Client: My target is FliW, a flagellar assembly factor from Carboxydothermus hydrogenoformans. The site is a largely hydrophobic patch of strands and loops with two arginines.

Target sequence: MFILRLFSPAFGEIEADESQIFSFPEGLPGFSHLKKFLLIRHRDNSPFFFLIAIDEPEIYFILIEPSRLLADYHVELSCEQQGLLHLSEETPVLSLNIVRIPPEAKEMIINLKAPVVFNLQEKIARQIILDADYPVRYPIPLSKVKEKADAGTK

Starting antibody Fv: VH: QVQLVQPGAEVKKPGTSVKLSCKASGGTFSNYAMHWVRQAPGQGLEWIGEIIPIFGTANYNQKFQGRATLTVDKSTSTAYMELSSLRSEDTAVYYCARETYYYGSGSTYGMDVWGQGTLLTVSS VL: DIVMTQSPDSLAMSLGERVTLNCKASQSVDSYVSWYQQKPGQSPKLLIYDASNRATGVPDRFSGSGSATDFTLTISSVQAEDVADYHCQQYYSTPWTFGQGTKLEIK

This is the structural model for those sequences.
């Protein structure tokens, strides 16, 4: 069931299901005016997602699910942060990190300090700044992603 | 559209400290890394460090670790670089420069806006 | 620290000539290289980022290429306003480092 159609220069015409639309009550830092985003997985077994601004679909971000690649990375939210996301013990949550992947790069740069956290039930999301001393600029080989994806698809 | 405004010159004696300012017009630090780069007369560019205010992180070139301190005042949209124990070889033009932190479509990466620089002269 | 070594140190060209400036990193920096133009008495201006992408407002005559350790800035048809120092910079690993610069002059 498609509810939304939009055009993105990077993705062309997109038809989106309401379940893929998330409200960002405060937007993203530096993009506070962008309140609604479309979340699309790159493909079924990919750890990559695209986060596309609905009101300005030329603006998008690449996200990665770090739990599949970084076993020691833990997203721990404060009580205040959990409240801002309307999280309870039973709420399904997705945590993704913004990455930068230059053309033909062999390594990507992950922001481990500030994951984007999605409340999958209420369809709200926020970029959260973690208290832990994680780096904002963390390089990781793209070959490491390929190894994890190949293992998952095999 | 965004401009970085720095005072033109500072004169200091060896052994003292200086605190250089860099004011962002347009009032937004939250999505940028602010860099400090110096250039001694007739020399190349030397990176001092960066501060990313939204994430509360600062990173320093080890050459300046312990002497340089980067801070921001969010209420005035002003970044500061303090350099202590000044020497004559610290005489240089000191630039602040911003870097777009978020990497995605439509962003220009790298240090895309530079202040005009402050000439620091350290002499007796 | 990653050393960025530029060549040549200086260059004098006639208007309209093709200019090639080189930058070599002491170890791989992947594609994390930018190029800056610094006109006399002015602050640096970003030309190229991620080795090959032109910054906004930079004329089409400027292009960048390279990866790993060897990088090139090309000016396809040099103009009088291109008189400047040109710096490469790596942002793969802290501390971020600049090359010593190449001075471009017009004959």
């Amino acid at each position: 069931m498609f509810i939304l159609r939009l055009f993105s220069p990077a993705f062309g015409e997109i038809e989106a299901d309401e379940s893929q639309i998330f409200s960002f009550p405060e937007g993203l830092p530096g993009f506070s005016h962008l309140k609604k985003f479309l979340l699309i997985r790159h493909r079924d077994n990919s750890p990559f997602f695209f986060l596309i601004a609905i009101d300005e679909p030329e603006i998008y971000f690449i996200l990665i699910e770090p739990s599949r690649l970084l076993a020691d990375y833990h997203v721990e939210l404060s009580c205040e942060q959990q409240g801002l996301l309307h999280l309870s013990e039973e709420t399904p949550v997705l945590s993704l990190n913004i990455v930068r992947i230059p053309p033909e790069a062999k390594e990507m740069i992950i922001n481990l300090k500030a994951p984007v956290v999605f409340n999958l039930q209420e369809k709200i999301a926020r970029q959260i700044i973690l208290d832990a001393d994680y780096p904002v600029r963390y390089p990781i080989p793209l070959s490491k992603v390929k190894e994890k994806a190949d293992a998952g698809t095999k | 559209q965004v401009q970085l405004v720095q005072p033109g010159a500072e004169v200091k004696k060896p052994g003292t400290s200086v605190k250089l300012s860099c004011k962002a017009s347009g009032g937004t630090f939250s999505n940028y890394a602010m860099h400090w780069v110096r250039q001694a007369p007739g020399q190349g560019l030397e990176w001092i460090g960066e501060i990313i205010p939204i994430f509360g992180t600062a990173n320093y070139n080890q050459k300046f670790q312990g002497r340089a301190t980067l801070t921001v005042d969010k209420s005035t949209s002003t970044a500061y670089m303090e350099l202590s124990s000044l020497r004559s070889e610290d005489t240089a033009v000191y630039y602040c420069a911003r870097e777009t932190y978020y990497y995605g479509s439509g962003s220009t990466y790298g240090m895309d806006v530079w202040g005009q620089g402050t000439l620091l002269t350290v002499s007796s | 620290d990653i050393v960025m070594t530029q060549s040549p140190d200086s260059l004098a060209m006639s208007l309209g000539e093709r200019v090639t400036l080189n930058c070599k990193a002491s170890q791989s920096v992947d594609s994390y290289v930018s190029w800056y133009q610094q006109k006399p008495g002015q602050s640096p201006k970003l030309l190229i980022y991620d080795a090959s992408n032109r910054a906004t407002g930079v004329p089409d005559r400027f292009s960048g290429s390279g990866s790993a350790t060897d990088f090139t800035l090309t000016i396809s048809s040099v103009q009088a306003e291109d008189v400047a120092d040109y710096h490469c910079q790596q942002y793969y690993s802290t501390p971020w480092t600049f090359g010593q610069g190449t001075k471009l002059e017009i004959k």

Consultant: Every structure and outcome here is a computed view of the interface, with no laboratory measurement behind it. Numbering is sequential along each chain. Residues marked heavy or light are the antibody's; all others are FliW's. Each mutant is compared with the parent sequence, the best design so far.

Client: What about tyrosine in place of heavy Ser105, aspartate in place of heavy Tyr109 and glutamate in place of light Asp50?

Consultant: Heavy Ser105 hydrogen-bonds to the backbone of Glu58 and Tyr60, while heavy Tyr109 rests on Arg100 and light Asp50 forms a salt bridge with it. The mutant comes out far behind in the prediction. It has no reliable placement, so crowding at the serine's position is only a guess.

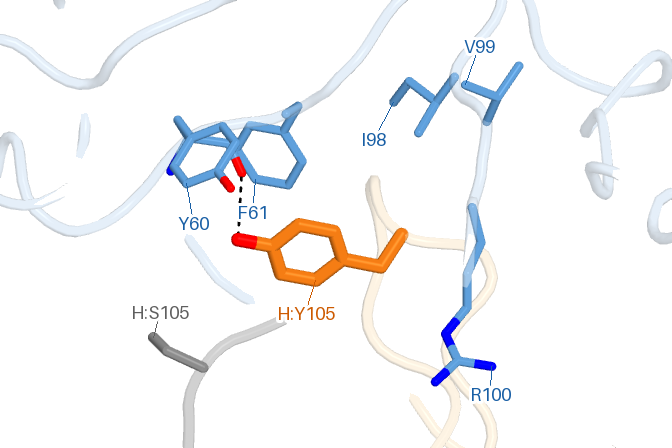
Tyrosine in place of heavy Ser105 near Tyr60 and Phe61, old binder overlaid on the new pose, with the old side chain gray, the new orange and target residues blue. These views use one predicted model apiece and draw its polar contacts as dashes; a bond that most other predictions lack is treated as absent in the text.

Client: And leucine in place of heavy Ser30, aspartate in place of heavy Glu50 and tryptophan in place of heavy Tyr102?

Consultant: The serine grazes Gly30, and the glutamate pairs with Arg137. The tyrosine lies against Pro29, Phe31, Phe61 and Ile98 and hydrogen-bonds to Gln127. This one falls behind. Its pose is uncertain, though a shorter acid might struggle to reach Arg137.

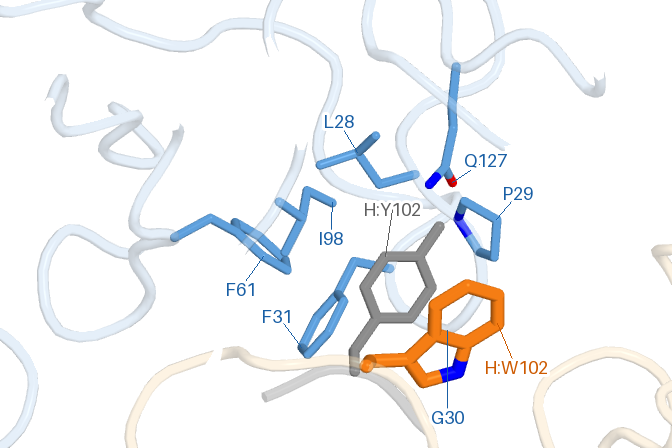
Tryptophan in place of heavy Tyr102, with Pro29, Phe31, Phe61 and Gln127.

Client: Aspartate in place of heavy Asn31, glutamate in place of heavy Thr100 and tyrosine in place of heavy Thr108?

Consultant: The asparagine touches Gly30; neither threonine has a lasting contact. The prediction puts the mutant behind. Heavy Asp31 bonds to Gly30's backbone, but heavy Tyr102 loses Phe31 and Phe61, which may outweigh that gain.

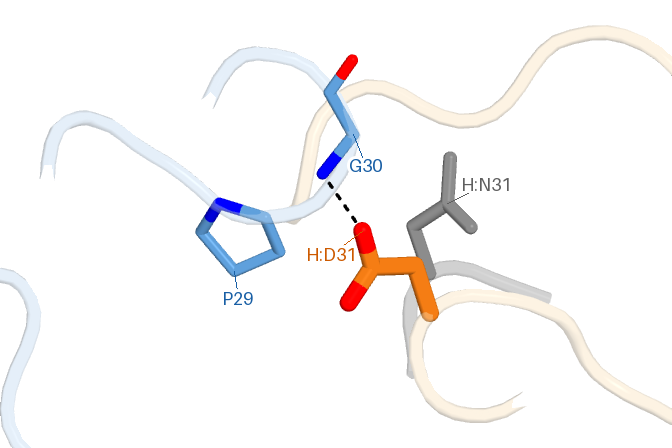
Aspartate in place of heavy Asn31, beside Pro29 and Gly30.

Client: Suppose those two threonine replacements come with tyrosine in place of heavy Gly110?

Consultant: None of the three original residues steadily touches FliW. The mutant lands far behind, without a dependable pose. Perhaps the loop needs glycine's small size or flexibility.

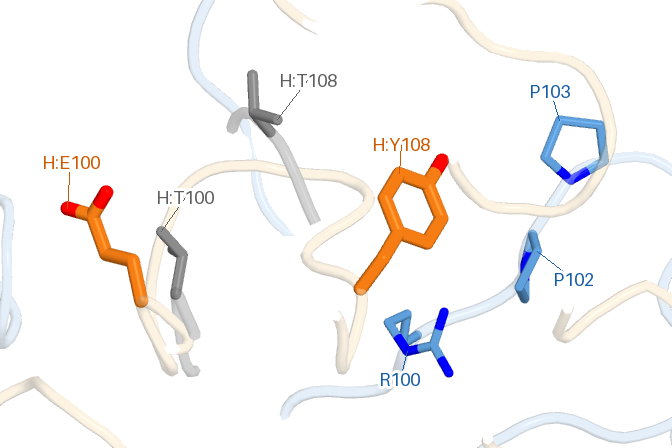
Tyrosine in place of heavy Thr108 and glutamate in place of heavy Thr100, old binder overlaid on the new pose, with Arg100, Pro102 and Pro103.

Client: The same pair with leucine in place of heavy Tyr102?

Consultant: Of these, only the tyrosine engages FliW, around Phe31 and Gln127. This comes out behind. The leucine finds no stable partner, and heavy Ser105 loses backbone bonds, suggesting that the loop shifts.

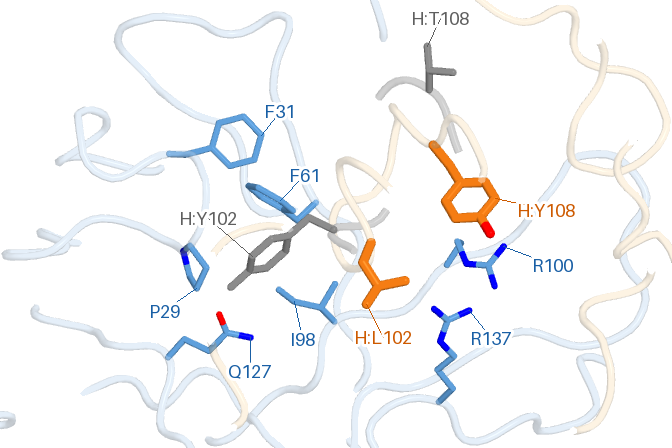
Leucine in place of heavy Tyr102 and tyrosine in place of heavy Thr108, with Phe31, Arg100 and Gln127.

Client: The same pair with tyrosine in place of heavy Phe55?

Consultant: The phenylalanine sits against Lys113, Ala114, Ile129 and Val136. The mutant comes out ahead in the prediction, and all three replacements enter the parent sequence. Tyrosine keeps that packing and adds a hydrogen bond to Asn111, a plausible benefit, though not isolated. The other two make no steady contact, and heavy Tyr102 loses Phe31 and Phe61.

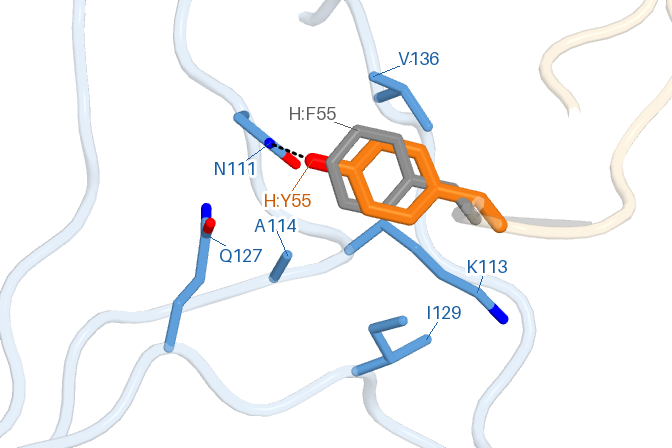
Tyrosine in place of heavy Phe55, with Asn111, Lys113, Ile129 and Val136.

Client: What of phenylalanine in place of heavy Tyr55, aspartate in place of light Ser93 and tyrosine in place of light Thr94?

Consultant: Heavy Tyr55 has that Asn111 bond; both light residues lack steady contacts. The result is behind the parent sequence. The bond and the Lys113 contact vanish, while light Tyr94 merely brushes Arg137, consistent with heavy Tyr55's hydroxyl mattering.

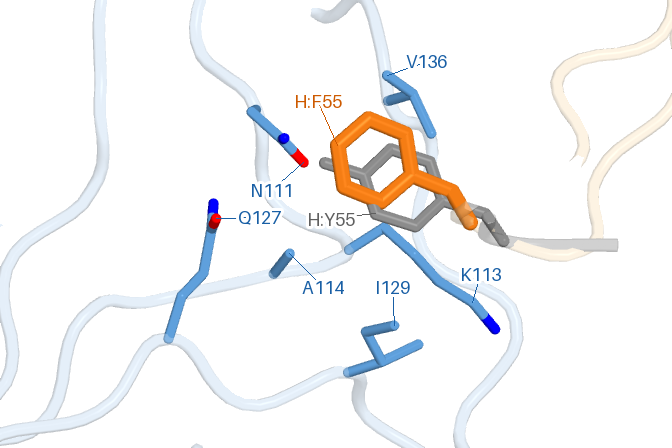
Phenylalanine in place of heavy Tyr55, with Asn111, Lys113 and Val136.

Client: Aspartate in place of heavy Thr57 and tryptophan in place of heavy Tyr109?

Consultant: The threonine skims Lys113 and Val136, and the tyrosine leans on Arg100. This mutant ends up behind. Aspartate gains no salt bridge, and tryptophan loses Arg100; either replacement could be responsible.

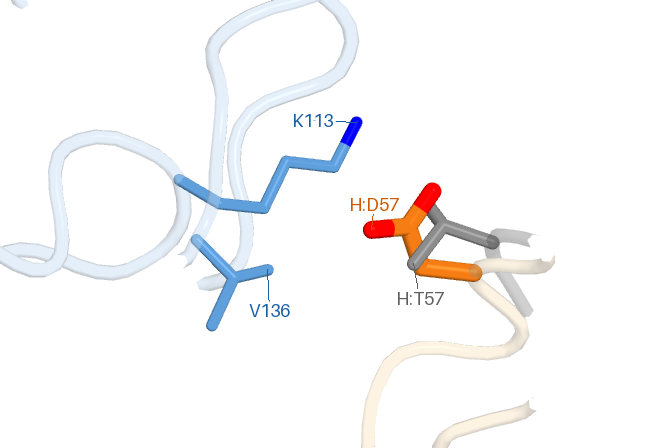
Aspartate in place of heavy Thr57, near Lys113 and Val136.

Client: Aspartate in place of heavy Asn31, histidine in place of heavy Tyr102 and tyrosine in place of light Asn53?

Consultant: Heavy Asn31 now touches Pro29 and Gly30, heavy Tyr102 only grazes Arg137, and light Asn53 grazes Pro103. The prediction places this mutant ahead, so all three carry forward. Aspartate bonds to Gly30's backbone, histidine meets Phe31, and tyrosine rests on Pro103, as aromatic rings often do on proline. Heavy Ser105 also regains a backbone bond with Tyr60. The credit may be shared.

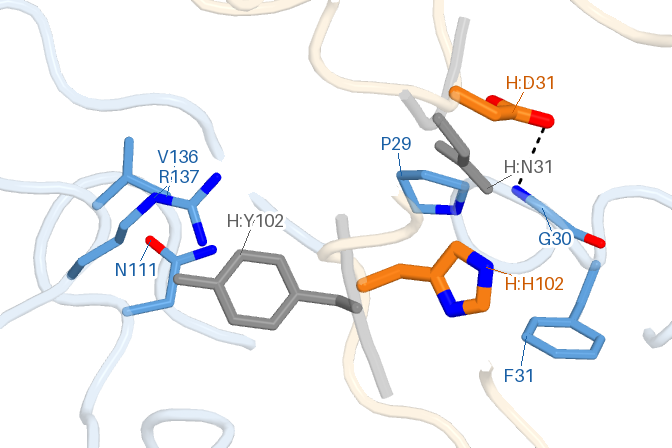
Histidine in place of heavy Tyr102 and aspartate in place of heavy Asn31, with Pro29, Gly30 and Phe31.

Client: Tryptophan in place of both heavy Tyr103 and heavy Tyr109?

Consultant: Both tyrosines contact Arg100, and the first also Ile98 and Ile109. The double replacement comes out behind. The new rings reach more residues, but heavy Asp31 loses its packing against Gly30 and heavy Tyr55 loses Val136. Two bulky rings together may displace other loops.

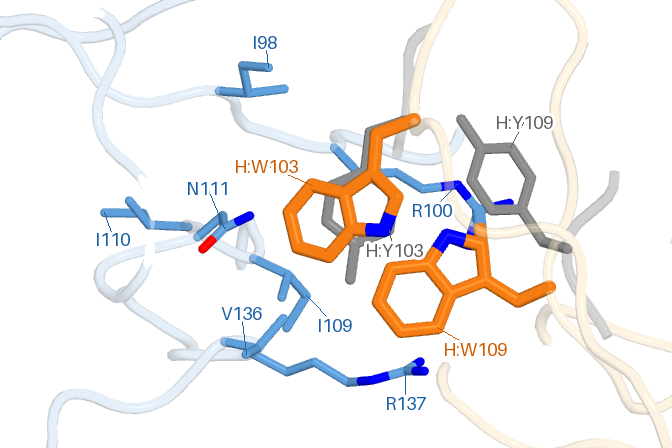
Tryptophan in place of heavy Tyr103 and heavy Tyr109, with Ile98, Arg100, Ile109 and Arg137.

Client: Just isoleucine in place of heavy His102?

Consultant: The histidine lies against Phe31. Isoleucine falls behind in the prediction. It touches Pro29 and Phe61 instead, while heavy Ile54 loses Pro29 and heavy Tyr103 loses Ile98. A compact, flat ring may fit better than a branched chain.

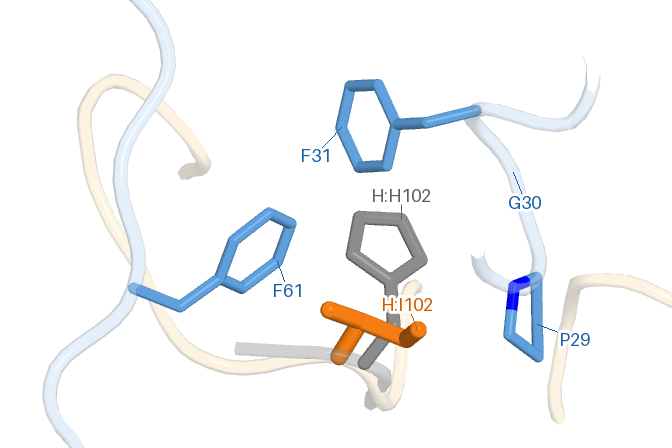
Isoleucine in place of heavy His102, with Pro29, Phe31 and Phe61.

Client: Tryptophan in place of heavy Tyr103 and arginine in place of light Ser31?

Consultant: The tyrosine covers Ile98, Arg100 and Ile109; the serine skims Glu104 and Ala105. The mutant is about level, so the parent sequence stays. Tryptophan adds Val99, Ile110 and Asn111, and arginine bonds to Pro103's backbone. These contacts don't explain the lack of gain.

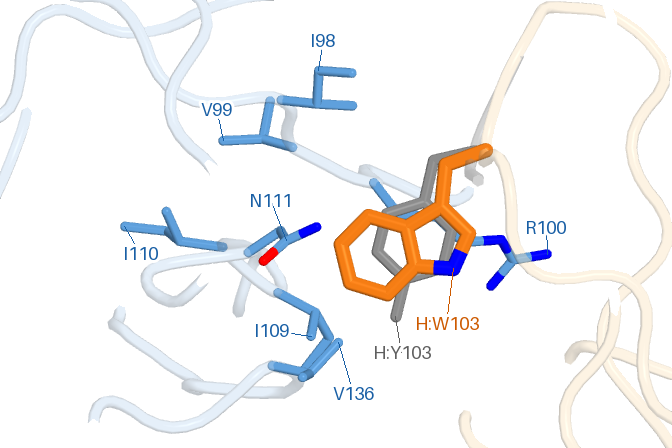
Tryptophan in place of heavy Tyr103, with Val99, Ile110 and Asn111.

Client: And tryptophan in place of heavy Tyr103 alone?

Consultant: Starting from the same tyrosine contacts, it roughly ties and is not kept. The larger ring spreads across the strands to Arg137, so wider coverage alone seems insufficient.

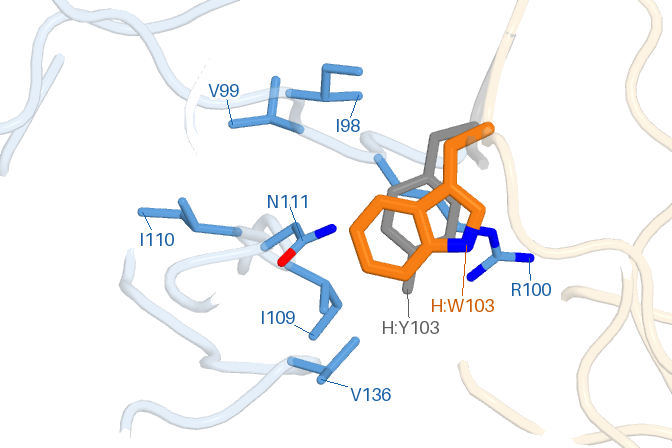
Tryptophan in place of heavy Tyr103, with Ile98, Arg100 and Ile109.

Client: Methionine in place of heavy Tyr101, tryptophan in place of heavy Tyr103 and arginine in place of light Ser93?

Consultant: Heavy Tyr101 touches Val136, heavy Tyr103 its strand patch, and light Ser93 nothing consistently. This mutant comes out ahead and becomes the parent sequence. Methionine and the broadly packed tryptophan both meet Arg137, while light Arg93 has no steady partner. Flexible methionine may accommodate the larger ring, but a contribution from light Arg93 cannot be excluded.

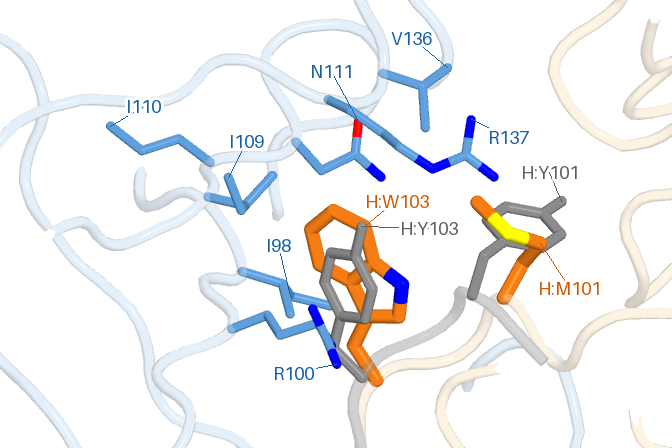
Tryptophan in place of heavy Tyr103 and methionine in place of heavy Tyr101, with Ile109, Val136 and Arg137.

Client: Tryptophan in place of heavy Tyr109 and tyrosine in place of light Thr94?

Consultant: Heavy Tyr109 rests on Arg100; the threonine has no regular contact. The prediction is essentially unchanged, and neither is kept. Tryptophan holds Arg100 and light Tyr94 bonds to Arg137, but losses elsewhere, including heavy Tyr55's contact with Lys113, may cancel the gains.

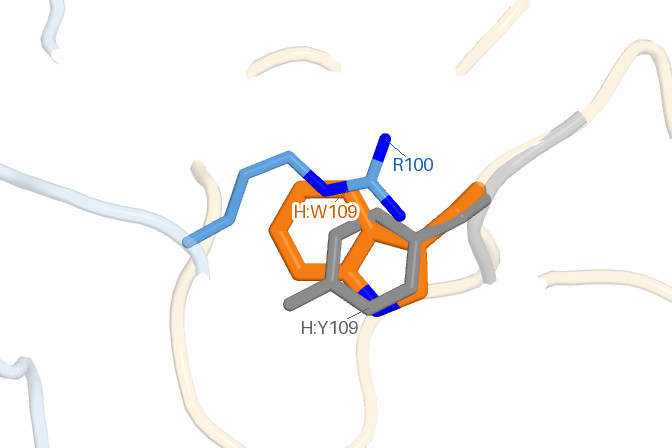
Tryptophan in place of heavy Tyr109, beside Arg100.

Client: Which design is best overall?

Consultant: The one carrying heavy Asp31, Tyr55, Glu100, Met101, His102, Trp103 and Tyr108, with light Tyr53 and Arg93. It comes out far ahead of the start, with a confidently predicted interface.

Its sequence: VH: QVQLVQPGAEVKKPGTSVKLSCKASGGTFSDYAMHWVRQAPGQGLEWIGEIIPIYGTANYNQKFQGRATLTVDKSTSTAYMELSSLRSEDTAVYYCAREEMHWGSGSYYGMDVWGQGTLLTVSS VL: DIVMTQSPDSLAMSLGERVTLNCKASQSVDSYVSWYQQKPGQSPKLLIYDASYRATGVPDRFSGSGSATDFTLTISSVQAEDVADYHCQQYYRTPWTFGQGTKLEIK

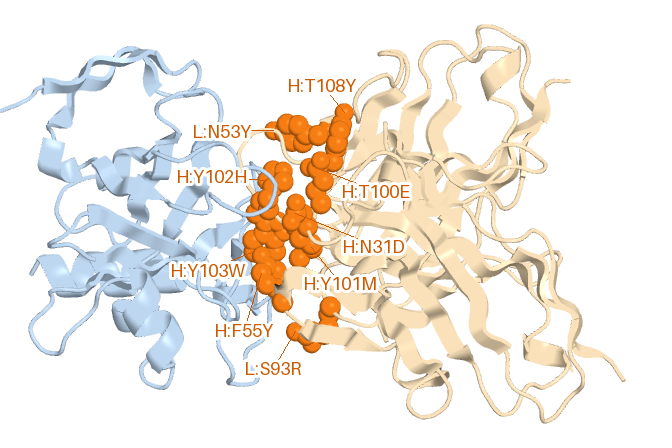
The whole final complex, with FliW pale blue, the antibody pale orange and side chains that differ from the start as orange spheres.

Client: So what does FliW want from a binder?

Consultant: The predictions favor acids facing its arginines: heavy Glu50 and Glu99 at Arg137, and light Asp50 at Arg100. They favor aromatic packing around these, with heavy Tyr55 also bonding to Asn111, compact heavy His102 on Phe31 and light Tyr53 on Pro103. Heavy Trp103 covers the hydrophobic strands, but comes out ahead only alongside heavy Met101 and light Arg93. Small polar residues, heavy Asp31, heavy Ser105 and light Asp30, suit the exposed backbone.

They disfavor branched aliphatic side chains at heavy position 102 and, judging only from combined replacements, bulk at heavy positions 105 and 110. No mutant with tryptophan at heavy position 109 comes out ahead, and added contacts are no assurance of progress, especially when existing ones are lost.